The starting design is a 68-residue minibinder that lays two helices, joined by a loop, against a mostly helical surface of a LysR family transcriptional regulator from Lactobacillus.

Target sequence: MNFKQLNYFLVVAEEGQITSAAKRLFVGQPALSYQLKQLEEELGAKLFIRQPYGIELTEAGKKLRDYAGQILTLAKNVQTEITELDRGDSFCGHDRHGRRGSGQSQRDRDQ

Starting binder sequence: SRRRRRRIIRAFQELFDALERFERAIREIARRNGFSPRERRRARRAFRQLREETEDGERAAIRFLEAA

The predicted pose of the binder on its target:
Amino acid sequence: MNFKQLNYFLVVAEEGQITSAAKRLFVGQPALSYQLKQLEEELGAKLFIRQPYGIELTEAGKKLRDYAGQILTLAKNVQTEITELDRGDSFCGHDRHGRRGSGQSQRDRDQ
Amino acid sequence: SRRRRRRIIRAFQELFDALERFERAIREIARRNGFSPRERRRARRAFRQLREETEDGERAAIRFLEAA
Repeated sequence: MNFKQLNYFLVVAEEGQITSAAKRLFVGQPALSYQLKQLEEELGAKLFIRQPYGIELTEAGKKLRDYAGQILTLAKNVQTEITELDRGDSFCGHDRHGRRGSGQSQRDRDQ
Repeated sequence: SRRRRRRIIRAFQELFDALERFERAIREIARRNGFSPRERRRARRAFRQLREETEDGERAAIRFLEAA
């Protein structure tokens, strides 16, 4: 199990369909399906229920969504802190002091 | 700086704490569903791998801080 598989899972849960998730992730649908199957096997639980209109989460799938969401958010916060170290060129921060330091800049970033 | 280093260490600590809570939740589901010995070993390997990836990330971040 790795962060890529957790991200793939969250995108599928959000899209409700494998096809649209694969398109959003820029991966082949067979590769996405394989990674999700590996994740289910590693955790020993079904995460998805197949429906005529798409895919729903099992109880285990809902638990994974909540925890995977927290984990990826925290990982993104770490990445932001690291990016702010490098000359303060980040979407959120501006200099190398760990907090918005001295004199801040006002930066707009898309997204 | 020491302030930035402390912020990154705290951010990783929060991430490790979240991973521990996640492992406990899945182990509880495994207990309720009567996982086989093979399924339990597979789940333990999966969490070990995720923790190792996080530890590698922390080491890389600390090395970057020390080089800067």

The binder's first helix runs along the target's Tyr67, Ile71, Leu74 and Val78, and its Arg7 forms a salt bridge with target Glu81. The loop rests on target Leu43 and Gly44, while the second helix spans from the target's Glu42 and amino terminus to its Leu85. All structures and binding effects here are computed rather than measured, and may be mistaken.

Mutating binder alanine 61 to tyrosine is predicted to diminish binding. Alanine sits against target Ile82, whereas the mutant cannot be placed reliably on the target. Perhaps there is too little room for a ring. Alanine stays.

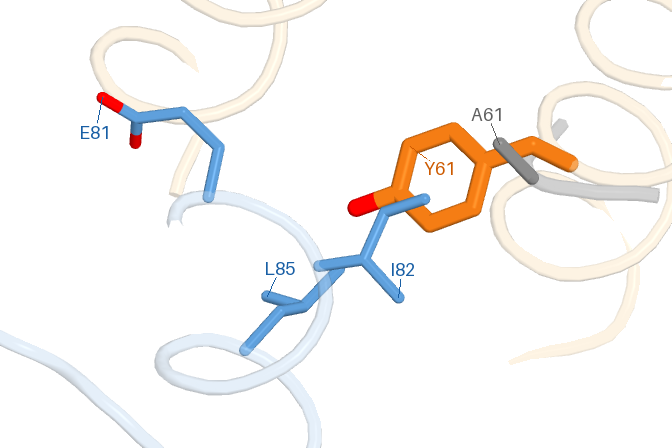
Alanine 61 to tyrosine near target Glu81, Ile82 and Leu85, with the old side chain gray, the new one orange and target residues blue. Dashes in these pictures mark polar contacts in a single prediction; the text goes by what most predictions agree on, which may be fewer bonds.

With glycine 57 to tryptophan, in the second helix, predicted affinity is far higher. Glycine makes no lasting contact, but tryptophan reaches target Ala75, Val78, Gln79 and Ile82. Its broad ring probably fills empty space and shields this largely nonpolar patch from water. This mutant becomes the parent sequence, the best design so far and the basis for further mutations.

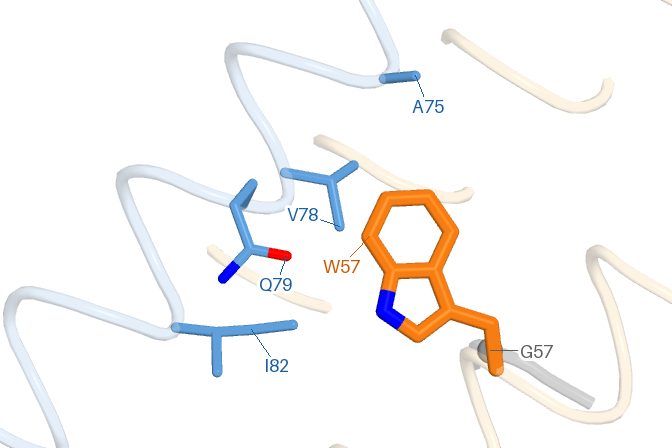
Glycine 57 to tryptophan, with target Ala75, Val78, Gln79 and Ile82.

Combining glutamate 14 to glutamine with leucine 65 to histidine leaves predicted binding about the same. Position 14 now only grazes target Leu74, position 65 leaves target Leu85, and the binder shifts. These losses do not explain the level outcome. Neither mutation is kept.

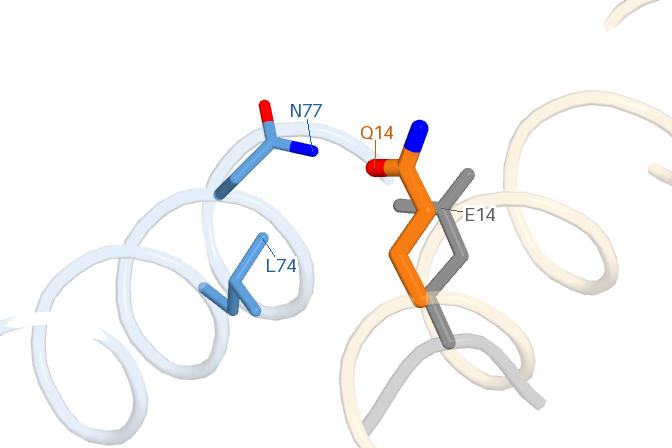
Glutamate 14 to glutamine beside target Leu74 and Asn77.

The arginine 4 to glutamate mutant is expected to be a weaker binder and is set aside. Both side chains touch target Leu85, but binder Arg7 loses a salt bridge to target Glu84, and binder Glu14 leaves target Leu74. A negative charge may be unwelcome near the target's acidic Glu81 and Glu84.

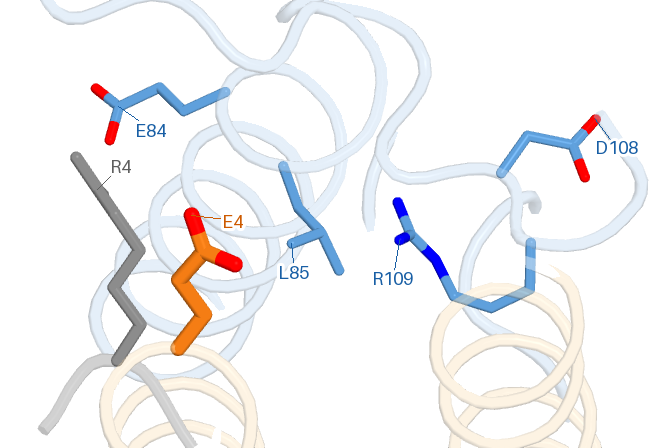
Arginine 4 to glutamate, with target Glu84, Leu85, Asp108 and Arg109.

When phenylalanine 22 to tyrosine is paired with arginine 42 to methionine, the modelled interface deteriorates sharply. Tyrosine retains the ring's contacts with target Met1, Leu64, Tyr67 and Ile71, while methionine only brushes target Glu42, where arginine rests. Burying a hydroxyl could be costly, as could removing a positive charge beside glutamates, but the effects cannot be separated. The parent sequence stands.

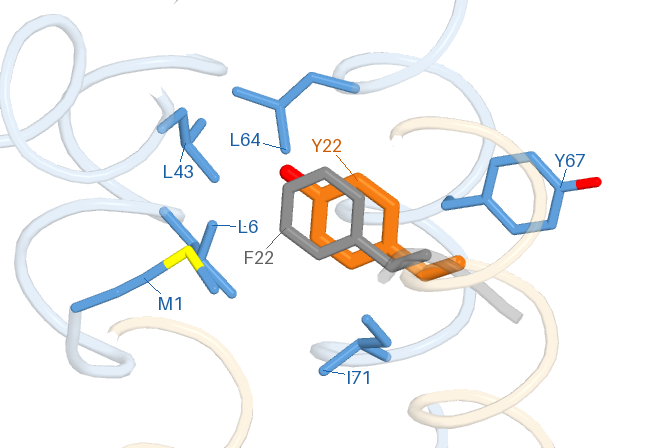
Phenylalanine 22 to tyrosine among target Met1, Leu64, Tyr67 and Ile71.

Changing alanine 11 to methionine in the first helix is predicted to boost binding. Alanine touches only target Val78, whereas methionine also lies along target Asn77 and Glu81. The longer, flexible side chain seems to cover enough surface to outweigh contacts lost elsewhere. Met11 is carried forward.

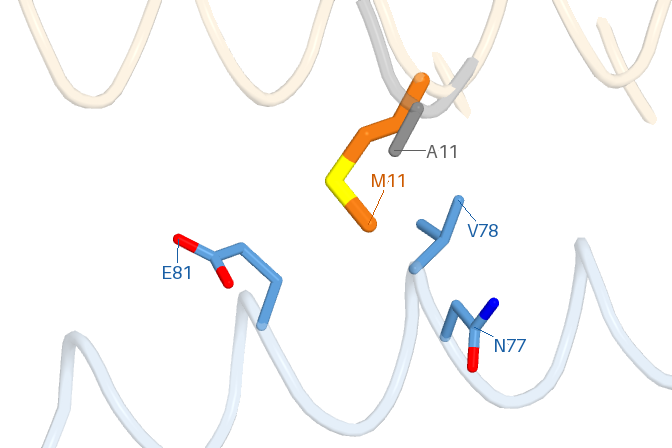
Alanine 11 to methionine, with target Asn77, Val78 and Glu81.

A mutant carrying leucine 19 to isoleucine and alanine 25 to glycine is more likely to bind, by the model. Both sit in the first helix, where isoleucine preserves the contact with target Ile71 and glycine gives up most of alanine's contact with target Tyr67. The contacts offer no clear reason for the gain. Both mutations enter the parent sequence.

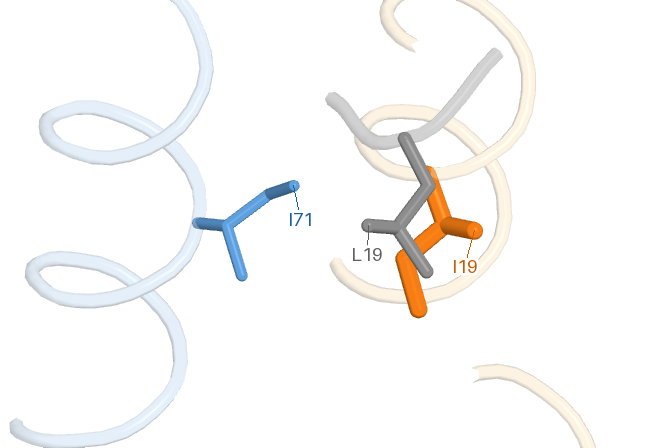
Leucine 19 to isoleucine beside target Ile71.

Together, isoleucine 26 to histidine, alanine 43 to proline, glutamine 49 to phenylalanine and glutamate 53 to tyrosine make little difference to predicted affinity. His26 adds a hydrogen bond to the backbone of target Leu43, which Pro43 also touches. Positions 49 and 53, however, surrender their hydrogen bonds to the backbone of target Met1 and Phe3. Gains and losses may cancel, and the set is not adopted.

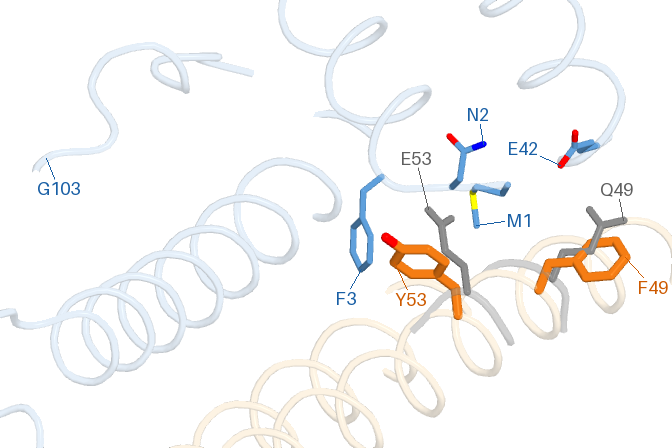
Glutamate 53 to tyrosine and glutamine 49 to phenylalanine near target Met1, Asn2 and Phe3.

Mutating alanine 18 to glutamate makes predicted affinity much lower. Alanine lightly touches target Ile71 and Leu74, and glutamate presses against both as well as target Gln70. More contact need not help: a carboxylate probably pays heavily for shedding water beside nonpolar side chains. Alanine is retained.

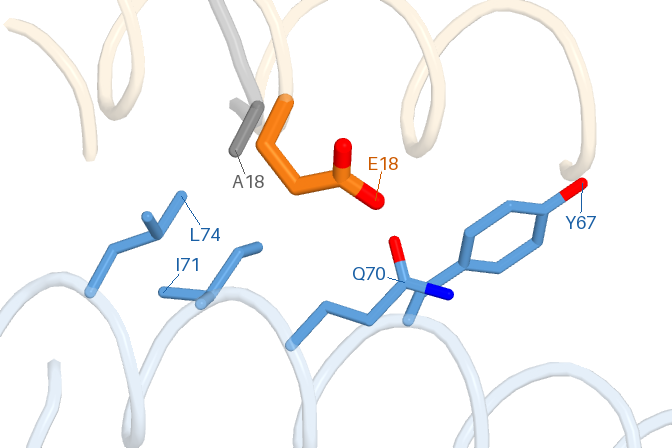
Alanine 18 to glutamate, with target Tyr67, Gln70, Ile71 and Leu74.

The combination of isoleucine 19 to lysine, phenylalanine 22 to glutamine, glutamate 53 to aspartate and alanine 61 to valine is far less likely to bind, by the model. In the parent sequence, Ile19 and Phe22 cover target Ile71, Glu53 bonds to the backbone of target Phe3, and Ala61 skims target Ile82. The mutant has no dependable bound arrangement and is dropped. Polar groups facing a hydrophobic surface are one plausible cause.

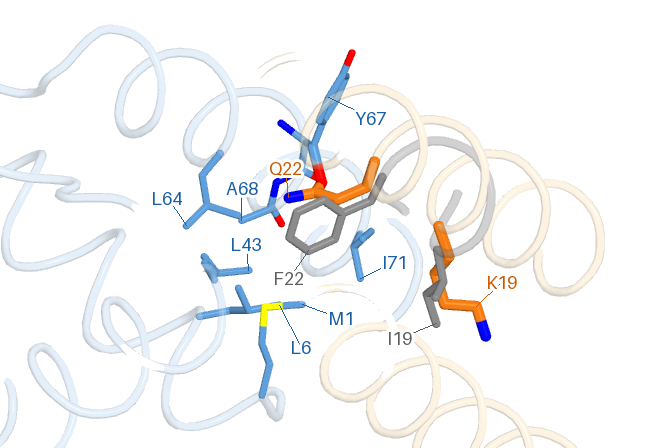
Phenylalanine 22 to glutamine and isoleucine 19 to lysine, with target Leu64, Tyr67 and Ile71.

Introducing phenylalanine 12 to isoleucine, glutamate 53 to leucine, alanine 60 to tryptophan and phenylalanine 64 to methionine is predicted to diminish binding greatly. The original rings touch the target at Val78 and at Ile82 and Asp86, respectively, and leucine cannot replace glutamate's side-chain hydrogen bond. Tryptophan adds bulk where alanine has no regular partner. With the mutant's placement uncertain, no single cause emerges, and the parent sequence stays.

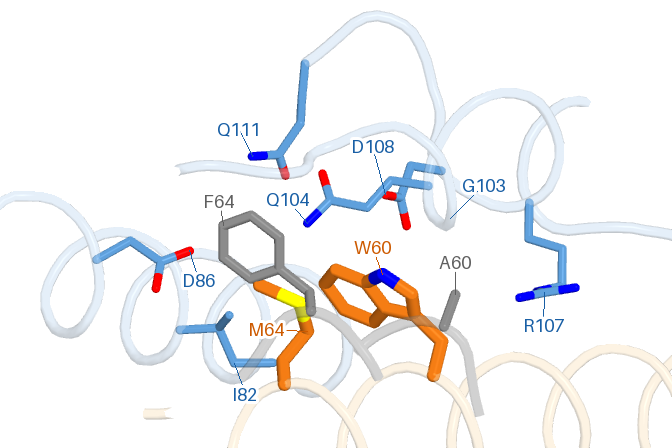
Phenylalanine 64 to methionine and alanine 60 to tryptophan, with target residues including Ile82 and Asp86.

Leucine 15 to methionine together with arginine 42 to lysine is expected to give a weaker binder. Position 15 keeps target Ala75 but trades target Ile71 for Phe3 and Leu74. Lysine preserves arginine's charge yet scarcely reaches target Glu42, so shape may matter at either site. Both mutations are discarded.

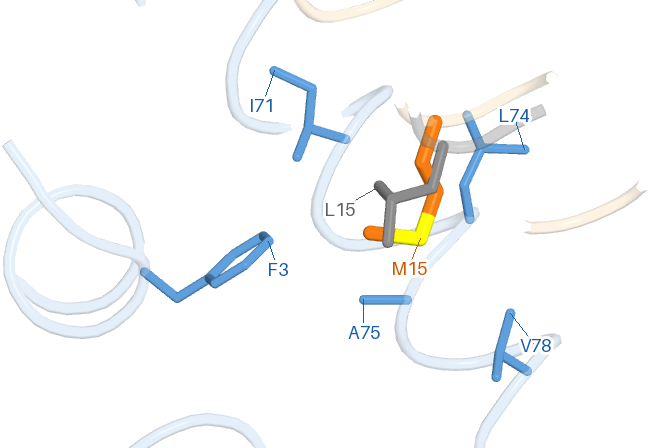
Leucine 15 to methionine among target Phe3, Ile71, Leu74 and Ala75.

On changing phenylalanine 35 to asparagine in the loop, the modelled interface improves. The ring's packing against target Leu43 and Gly44 gives way to a hydrogen bond with the Gly44 backbone, and binder Arg42 gains a salt bridge to target Glu41. A small amide apparently suits the backbone available in this target loop. Asn35 joins the parent sequence.

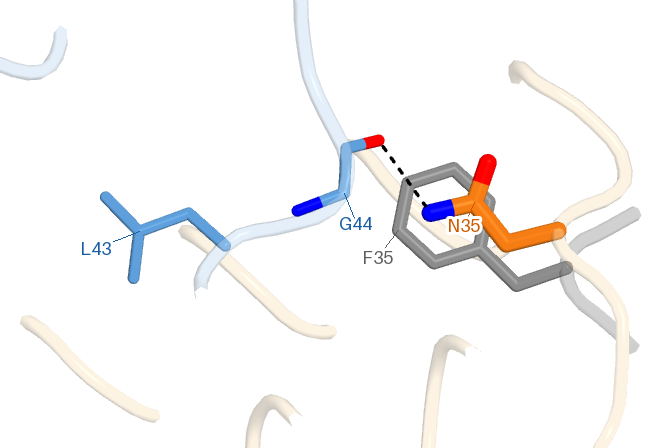
Phenylalanine 35 to asparagine beside target Leu43 and Gly44.

Phenylalanine 64 to tyrosine leaves predicted affinity essentially unchanged. Either ring rests on target Ile82 and Asp86, and tyrosine adds a hydrogen bond to Asp86. That bond may merely replace ones that both groups make with water. Phenylalanine remains.

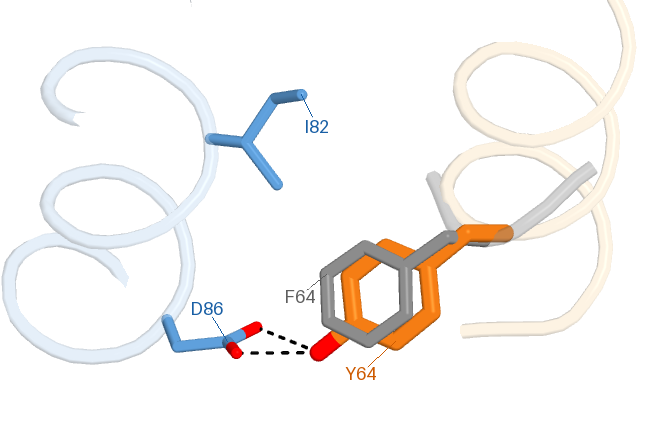
Phenylalanine 64 to tyrosine near target Ile82 and Asp86, with the old binder superimposed on the new pose.

With arginine 4 to alanine, phenylalanine 22 to alanine, asparagine 33 to leucine and phenylalanine 47 to valine, predicted affinity is higher. Ala4 still touches target Leu85, and Leu33 finds a new partner in target Ala45. Ala22 keeps only target Tyr67 from the ring's broad contact patch, and Val47 just grazes target Met1 and loses target Leu43. Elsewhere, binder Arg21 gains a hydrogen bond to target Gln70, and binder Ile8 and Leu15 gain packing, although the Arg42 salt bridge disappears. Smaller side chains may let the helices settle differently, but no mutation can be credited alone. All are carried forward.

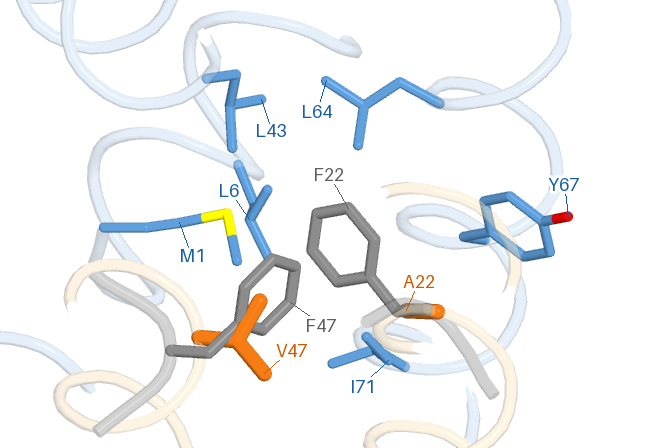
Phenylalanine 22 to alanine and phenylalanine 47 to valine, with target Met1, Leu43, Tyr67 and Ile71.

Pairing isoleucine 29 to methionine with arginine 42 to histidine has no appreciable effect on predicted binding. Position 29 keeps target Ala60 but loses target Lys63, and histidine only skims target Glu42, where arginine meets both Glu41 and Glu42. These losses appear tolerable, but the pair is not kept.

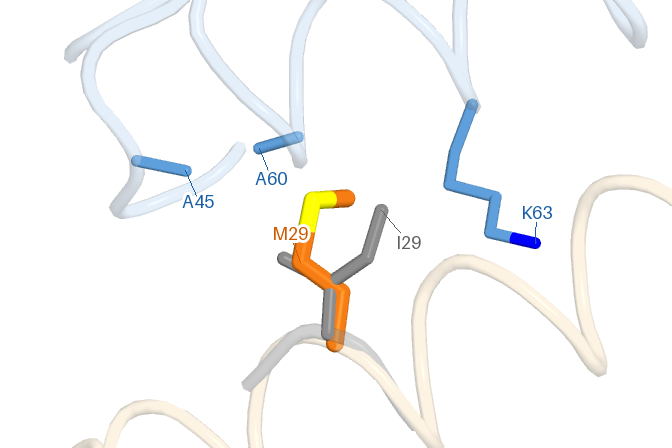
Isoleucine 29 to methionine, with target Ala45, Ala60 and Lys63.

The best design overall is expected to be a far stronger binder than the start, and its interface is modelled with confidence. Its new residues are Ala4, Met11, Ile19, Ala22, Gly25, Leu33, Asn35, Val47 and Trp57.

Final binder sequence: SRRARRRIIRMFQELFDAIERAERGIREIARRLGNSPRERRRARRAVRQLREETEDWERAAIRFLEAA

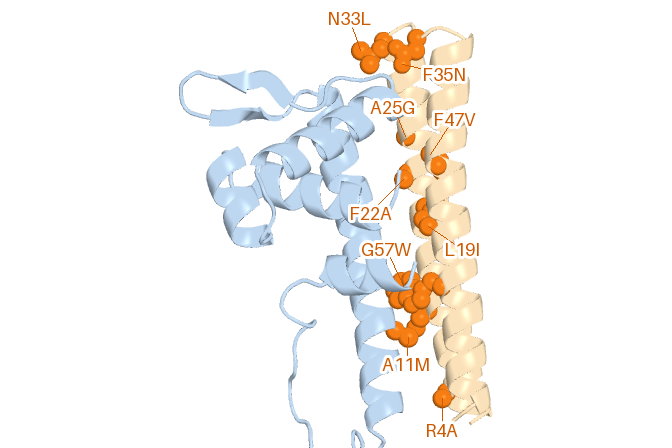
The final complex, with the target pale blue, the binder pale orange and side chains that differ from the start as orange spheres.

Against this target, the predictions favor nonpolar coverage of its helix from Tyr67 to Leu85. The clearest gains there come from a large aromatic at binder position 57 and a long, flexible side chain at 11, alongside the hydrophobic Ile8, Phe12, Leu15 and Ile19. Where the target offers loop backbone, polar partners fit: binder Asn35 helps on its own, while Gln49 and Glu53 bond to the target's amino terminus, though neither is tested alone. Rings at binder positions 22 and 47 are dispensable, at least in combination with Ala4 and Leu33.

The predictions disfavor glutamate at binder position 18, facing nonpolar residues, glutamate at 4, near acidic ones, and a bulky tyrosine at 61. More tentatively, since the evidence comes from combined mutations, they argue against polar groups at 19 and 22. Overall, they favor side chains that match the space and polarity of the opposing surface, since an extra contact or hydrogen bond does not always raise predicted affinity.